# Substitutions in a minibinder against a DUF2730 family protein

The target is a DUF2730 family protein from a Gammaproteobacteria bacterium.

Target sequence: MLNRTAPFVGLSSEFWAIIGSATAIGALMLTVSGWHRGDIQGLRAEMGGVEASLSGEIRAVDAKLSAEIRAVDAKLSAEIRAVDAKLSSKIDKLEEGQARIDARLGVVESHVLGVSGLDG

Starting binder sequence: SPELEQLRRLRSLARRLFRAFDRKEKAMEEEGEDDEALKSLVKTQKKKARKAIKEAEEAVEAQEAEEAAQ

Folding the sequences together gives this model.
């Protein structure tokens, strides 16, 4: 789905659209500077700073998102292992309970079939 | 705080964009530029940049308040 508000650090997608479009338009004006009169030197200086800063911020966002994805992956892996350990423990307890039932049935069977003859 | 510093850099980025188009607008006025489509384009980008500045300023203030409360 498209419009995610505050996609990073609480800044809206509109903010990033404005930054992207303004940067592209500024770059185009530098490219076709022979079509316009005015202070091209000032525009170039500001757009140079903008381009460097935007590139740096894009790399920073990418690094942060990669780290967050790895952290989520690590957390999910840990939770899966915890569930697996809990299930294994429950299975072990069920097997122990079954063994105890089997042993008790054997004792009961022994008393029914043979121990009554010892009452003597 | 890395997050506060990033927001401050983004605020600065929006301010630089505003200044770039503000300088262009003023230069066009001094040269007597009569291309109304170009003047409208520059004015529109300047207005958009001002809006981005407002959002970034609010985000910085919110982050500063959150970190001050810690």
């Amino acid at each position: 789905m498209l419009n995610r508000t505050a996609p990073f650090v609480g800044l809206s997608s509109e903010f990033w659209a404005i930054i992207g479009s303004a940067t592209a338009i500024g770059a185009l004006m530098l490219t076709v500077s022979g079509w316009h009169r005015g202070d091209i030197q000032g525009l170039r200086a500001e757009m140079g700073g903008v381009e460097a800063s935007l590139s740096g911020e894009i790399r920073a966002v990418d690094a942060k998102l990669s780290a967050e994805i790895r952290a989520v992956d690590a957390k999910l892996s840990a939770e899966i292992r915890a569930v697996d350990a809990k299930l294994s423990s429950k299975i072990d307890k069920l097997e122990e309970g079954q063994a105890r039932i089997d042993a008790r049935l054997g004792v009961v069977e022994s008393h029914v079939l043979g121990v009554s003859g010892l009452d003597g | 705080s890395p997050e506060l510093e990033q927001l401050r850099r983004l605020r600065s980025l929006a301010r630089r964009l505003f200044r770039a188009f503000d300088r262009k607008e003023k230069a066009m006025e001094e040269e007597g530029e009569d291309d109304e489509a170009l003047k409208s384009l520059v004015k529109t980008q300047k207005k958009k940049a001002r809006k981005a500045i407002k959002e970034a300023e609010e985000a910085v203030e919110a982050q500063e308040a959150e970190e001050a409360a810690q």

The structures and binding outcomes described here are all computed predictions rather than measurements.

1. Leu17 to Phe with Arg19 to Lys ranks worse than the starting sequence, which remains the parent. On the binder's first helix, Leu17 fits against the target's Ile19, Ala22, Met47 and Val50, while Arg19 forms a salt bridge with target Glu46. The mutant has no reliable pose. Lysine keeps the charge, so crowding by the ring is a plausible cause, though neither substitution is tested alone.

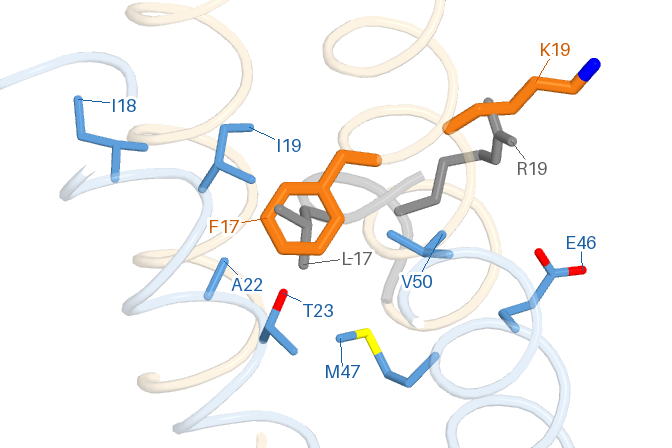
Leu17 to Phe and Arg19 to Lys near target Ile19, Ala22, Glu46, Met47 and Val50, with old side chains gray, new ones orange and target residues blue. Each close-up shows one of several predicted models, with close polar atoms joined by dashes; the discussion ignores those that don't recur across predictions.

2. Ala20 to Glu with Ala56 to Asn is predicted to impair binding, and the binder cannot be placed with confidence. Ala20 lies against target Met47; Ala56, on the second helix, only grazes target Leu11 and Phe15. Both substitutions bring polar groups toward hydrophobic surface, and the glutamate may also be repelled by target Glu46.

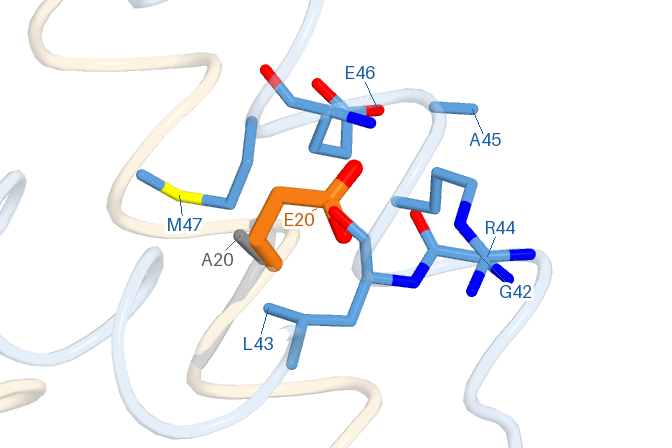
Ala20 to Glu, superposed on the parent's pose, near target Leu43, Glu46 and Met47.

3. Gln6 to Glu with Arg16 to Ser comes out behind in the prediction. In the parent, Gln6 touches target Val9 and hydrogen-bonds to target Glu57, and Arg16 pairs with target Glu46. The mutant's pose is uncertain, but an acid beside Glu57 and a missing salt bridge would both suit this acidic stretch poorly.

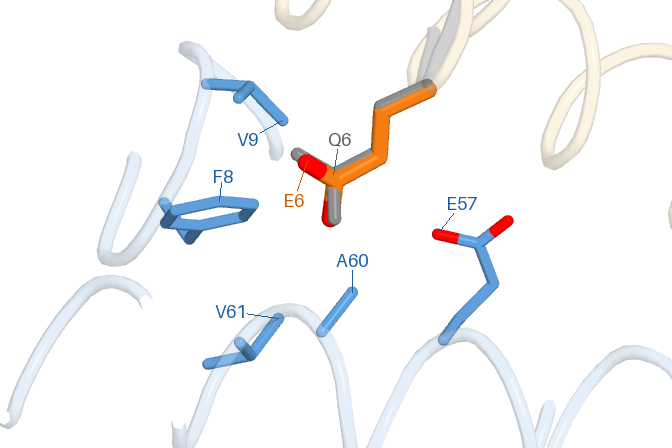
Gln6 to Glu, superposed on the parent's pose, near target Val9, Glu57 and Val61.

4. Arg19 to Glu with Ala56 to Gly also ranks worse, without a dependable pose. The first substitution turns the partner of target Glu46 into a like charge. The second gives up very little contact, although glycine could loosen the binder's second helix.

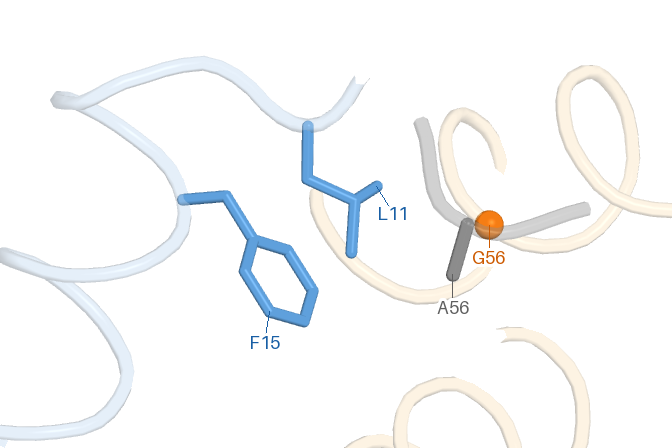
Ala56 to Gly, superposed on the parent's pose, beside target Leu11 and Phe15.

5. Ala20 to Phe with Ala27 to Ile is predicted to improve binding greatly, and this mutant becomes the parent sequence. Where Ala20 reached only target Met47, Phe20 spans the target's Gly26, Leu30, Leu43 and Met47. Ile27 rests against target Asp39, which the alanine hardly reached. Binder Arg23 now leans on target Leu43, and binder Arg19 loses its salt bridge. Filling the hydrophobic space around position 20 is the likely gain, but the two substitutions arrive together.

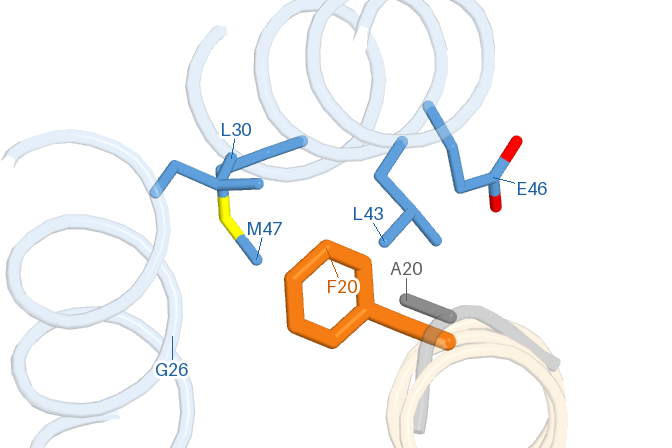
Ala20 to Phe among target Gly26, Leu30, Leu43, Glu46 and Met47.

6. Glu3 to Asp with Arg23 to Ile falls far behind the new parent in the prediction and yields no trustworthy pose. Glu3 has only a glancing contact with target Lys64, whereas Arg23 lies along target Leu43. Isoleucine could offer similar hydrophobic contact, so the lost reach or positive charge near the target's acidic residues may matter.

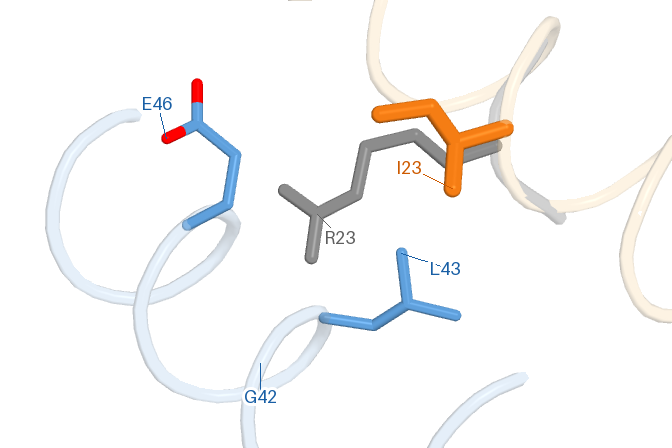
Arg23 to Ile, superposed on the parent's pose, near target Gly42, Leu43 and Glu46.

7. Leu17 to Phe with Phe20 to Tyr ranks far worse, and its placement is unreliable. The parent's Leu17 now contacts target Ile19, Ala22 and Val50. A ring may be too bulky there, and the tyrosine adds a hydroxyl where the surrounding target leucines and methionine offer little hydrogen bonding.

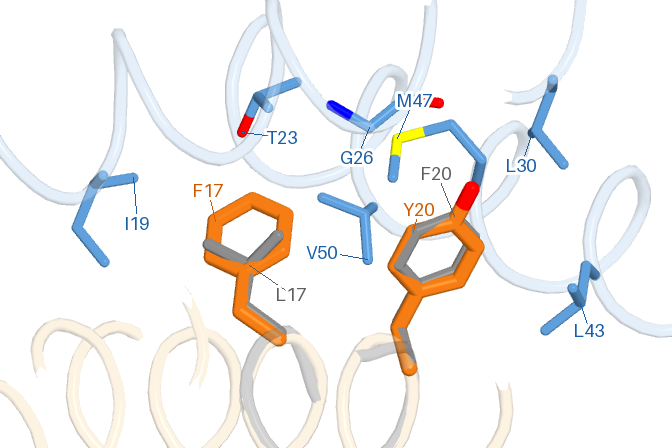
Leu17 to Phe and Phe20 to Tyr, superposed on the parent's pose, near target Ile19, Leu30, Leu43, Met47 and Val50.

8. Leu10 to Phe with Ala59 to Pro is predicted to impair binding severely. Leu10 nestles among the target's Leu11, Phe15, Trp16 and Glu57, while Ala59 just brushes target Gly10 and Leu11. No convincing pose emerges. The ring could overfill the leucine's site, and proline could equally disrupt the binder's second helix.

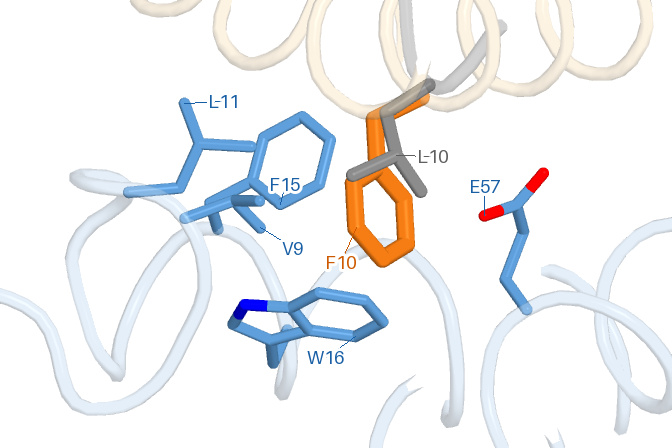
Leu10 to Phe, superposed on the parent's pose, among target Leu11, Phe15, Trp16 and Glu57.

9. Phe21 to His with Arg23 to Asp comes out far behind in the prediction, with no settled pose. Phe21 covers the target's Ala22, Ile25 and Gly26, a nonpolar patch that probably suits histidine less well. Aspartate at 23 replaces the long side chain lying on target Leu43 and puts negative charge near target Glu46.

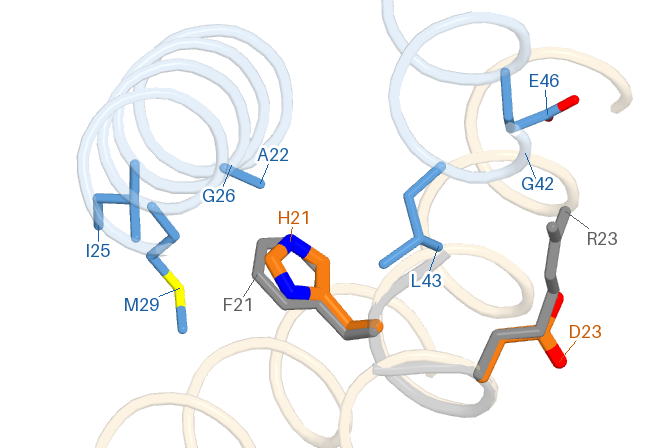
Phe21 to His and Arg23 to Asp, superposed on the parent's pose, near target Ala22, Ile25, Gly26, Leu43 and Glu46.

10. Phe20 to Ile with Ile27 to Trp ranks about level with the parent, which is retained. Ile20 keeps target Leu43 and Met47 and adds Glu46, but no longer reaches Gly26 or Leu30. Trp27 extends from target Asp39 to Arg37 and Leu43. A loss at one position may offset a gain at the other; in this pairing, at least, position 20 need not be aromatic.

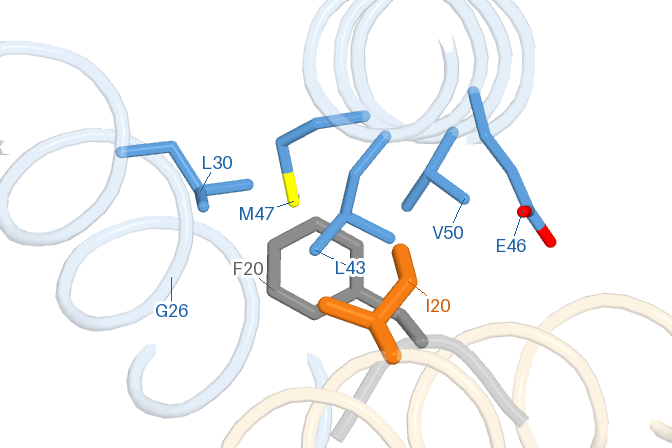
Phe20 to Ile with target Gly26, Leu30, Leu43, Glu46 and Met47.

11. Leu10 to Ile with Leu17 to Phe ranks much worse and cannot be positioned reliably. Isoleucine branches closer to the backbone, which may spoil the fit against target Phe15 and Trp16. However, Phe17 also appears in two earlier mutants that rank worse, so the isoleucine cannot be singled out.

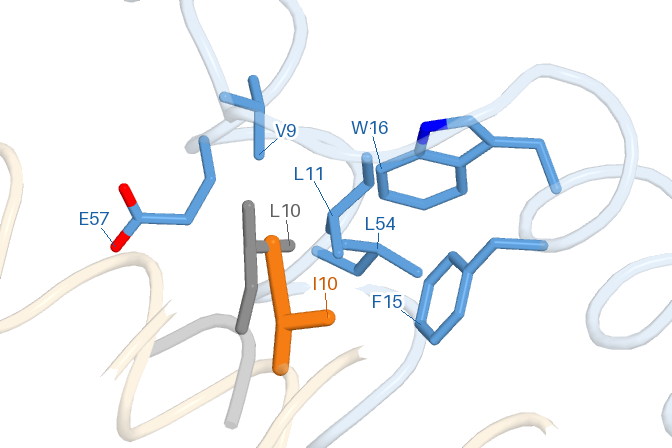
Leu10 to Ile near target Leu11, Phe15, Trp16, Leu54 and Glu57.

12. Leu10 to Val with Phe20 to Ala is predicted to impair binding heavily, leaving the pose in doubt. Both substitutions shrink well-packed side chains. Valine probably falls short in the site by target Phe15 and Trp16, and the return to alanine would vacate the space between target Leu30 and Leu43.

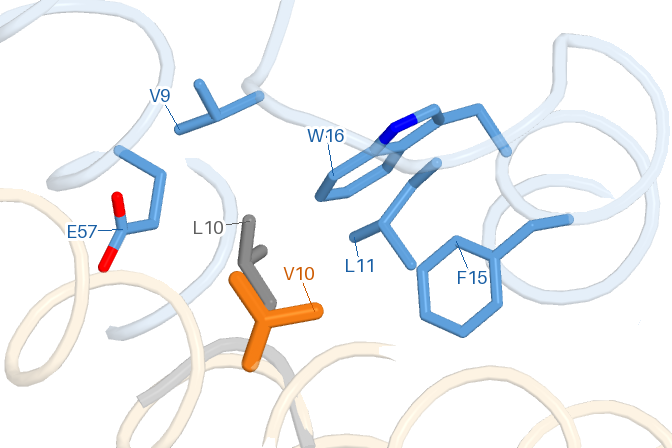
Leu10 to Val beside target Leu11, Phe15, Trp16 and Glu57.

13. With Arg9 to Val and Phe21 to Leu, the mutant comes out far behind in the prediction and lacks a credible pose. Valine cannot make Arg9's salt bridge with target Glu57. Leucine stays hydrophobic, but may cover the surface around target Ala22 and Gly26 less well than a flat phenyl ring.

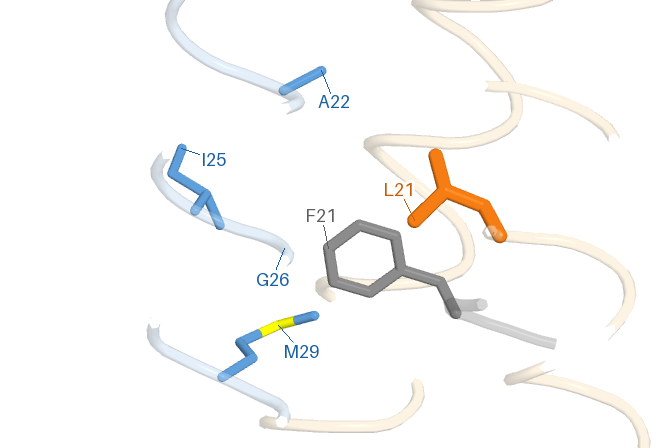
Phe21 to Leu facing target Ala22, Ile25, Gly26 and Met29.

14. Gln45 to Lys with Lys51 to Tyr ranks far worse. On the binder's second helix, Gln45 contacts target Ile25 and Lys51 pairs with target Glu14. The mutant has no well-defined pose, but removing that salt bridge and placing a charge by the isoleucine could each contribute.

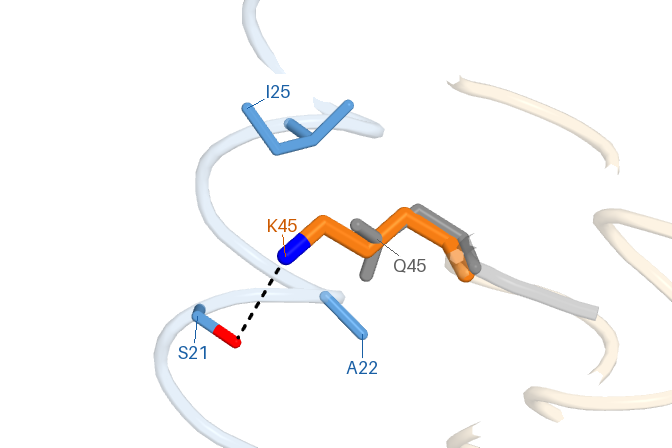
Gln45 to Lys near target Ser21, Ala22 and Ile25.

15. Leu17 to Gln with Phe20 to Tyr is predicted to impair binding sharply, and again the pose is unresolved. Each adds polarity to a hydrophobic contact: an amide by target Ile19 and Val50, and a hydroxyl in the site lined by target Leu30 and Leu43. Burying these groups without partners is probably costly.

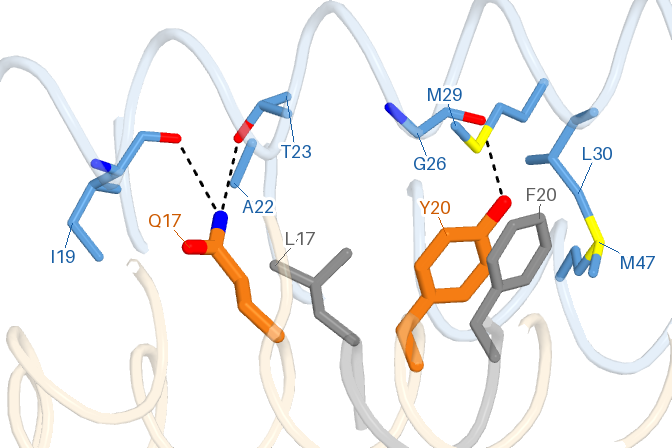
Leu17 to Gln and Phe20 to Tyr near target Ile19, Ala22, Gly26, Leu30 and Met47.

16. Leu38 to Glu with Ala52 to Asn lands far behind in the prediction, with no secure placement. These second-helix residues rest on target Met29 and Phe15, respectively. Replacing them with an acid and an amide presumably weakens the hydrophobic packing along that target helix.

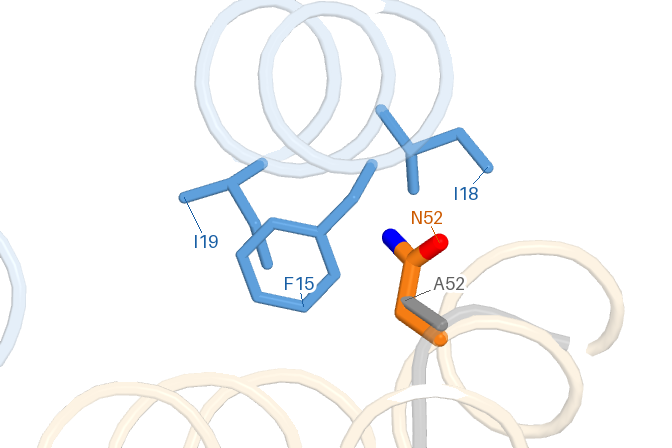
Ala52 to Asn, superposed on the parent's pose, near target Phe15, Ile18 and Ile19.

17. Lys24 to Phe with Lys48 to Leu is predicted to improve binding greatly, and both are carried into the parent sequence. Lys24 touched target Met29 and hydrogen-bonded to target Ser33. Phe24 gives up that bond, keeps Met29 and gains target Leu30 and the loop residue Trp35. Leu48 contacts target Ile18 as the lysine did, but without the charge. Binder Ile27 also picks up target Trp35, Arg37 and Ile40. Both substitutions match nonpolar side chains to nonpolar surface, which probably explains the gain, though their shares are unknown.

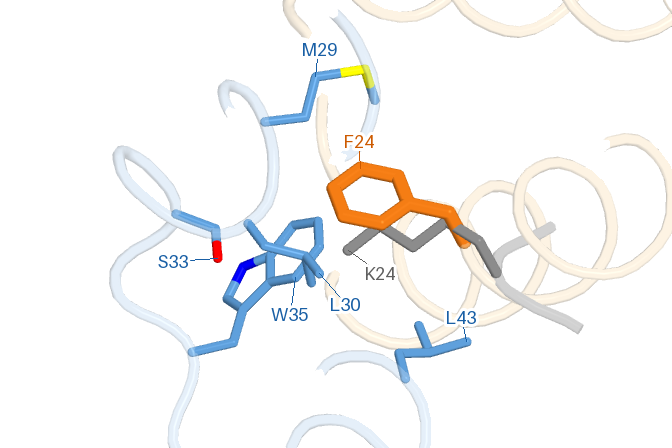
Lys24 to Phe beside target Met29, Leu30, Ser33 and Trp35.

18. Phe20 to Gln with Glu30 to Lys ranks worse than this parent and is not kept. Gln20 hydrogen-bonds to the backbone of target Leu43 and still touches Met47, but loses Gly26 and Leu30. Lys30 removes the like-charge clash of Glu30 with target Asp39, yet trades a salt bridge with target Arg37 for simple contact. Binder Phe24 gains target Gly26, and binder Ile27 exchanges target Arg37 and Ile40 for Leu43. The new interactions apparently do not repay the lost packing and charge pairing.

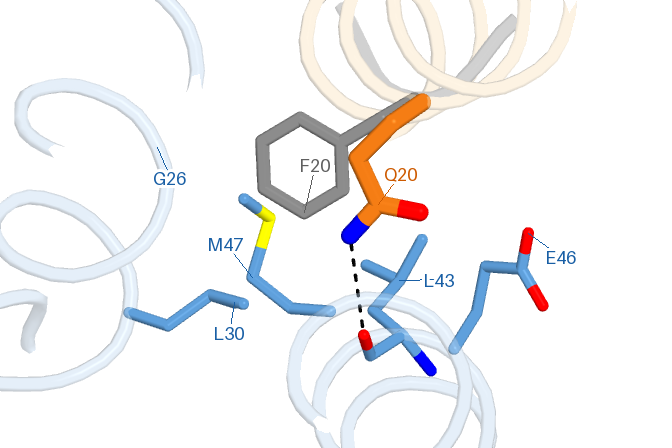
Phe20 to Gln among target Gly26, Leu30, Leu43, Glu46 and Met47.

The best design is mutant 17, which carries Ala20 to Phe, Lys24 to Phe, Ala27 to Ile and Lys48 to Leu. It ranks far better than the starting sequence, and its interface is predicted with confidence.

Final binder sequence: SPELEQLRRLRSLARRLFRFFDRFEKIMEEEGEDDEALKSLVKTQKKLARKAIKEAEEAVEAQEAEEAAQ

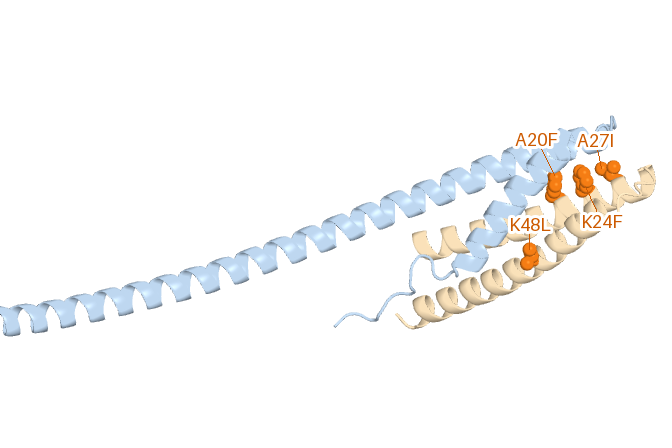
The final complex, with the target pale blue, the binder pale orange and the side chains that differ from the start as orange spheres.

For this target, the predictions favor a long hydrophobic face on the binder's first helix. Leucines at 10 and 17 fit the sites around target Phe15 and Trp16 and around target Ile19 and Val50. Phenylalanines at 20, 21 and 24 cover the surface from target Ala22 to Trp35 and across to Leu43 and Met47, and a sizeable hydrophobic residue at 27 meets the loop. The second helix adds nonpolar contacts from Leu38, Leu48 and Ala52. Around this core, the favored design pairs binder Arg9, Arg16 and Lys51 with target Glu57, Glu46 and Glu14, sets binder Glu30 and Glu31 against target Arg37, and keeps binder Arg23 along target Leu43.

The predictions argue against polar groups on the hydrophobic face, acids near the target's glutamates, reshaping the leucines at 10 and 17, and proline or glycine in the second helix. Because every mutant carries two substitutions, these preferences are inferences from pairs.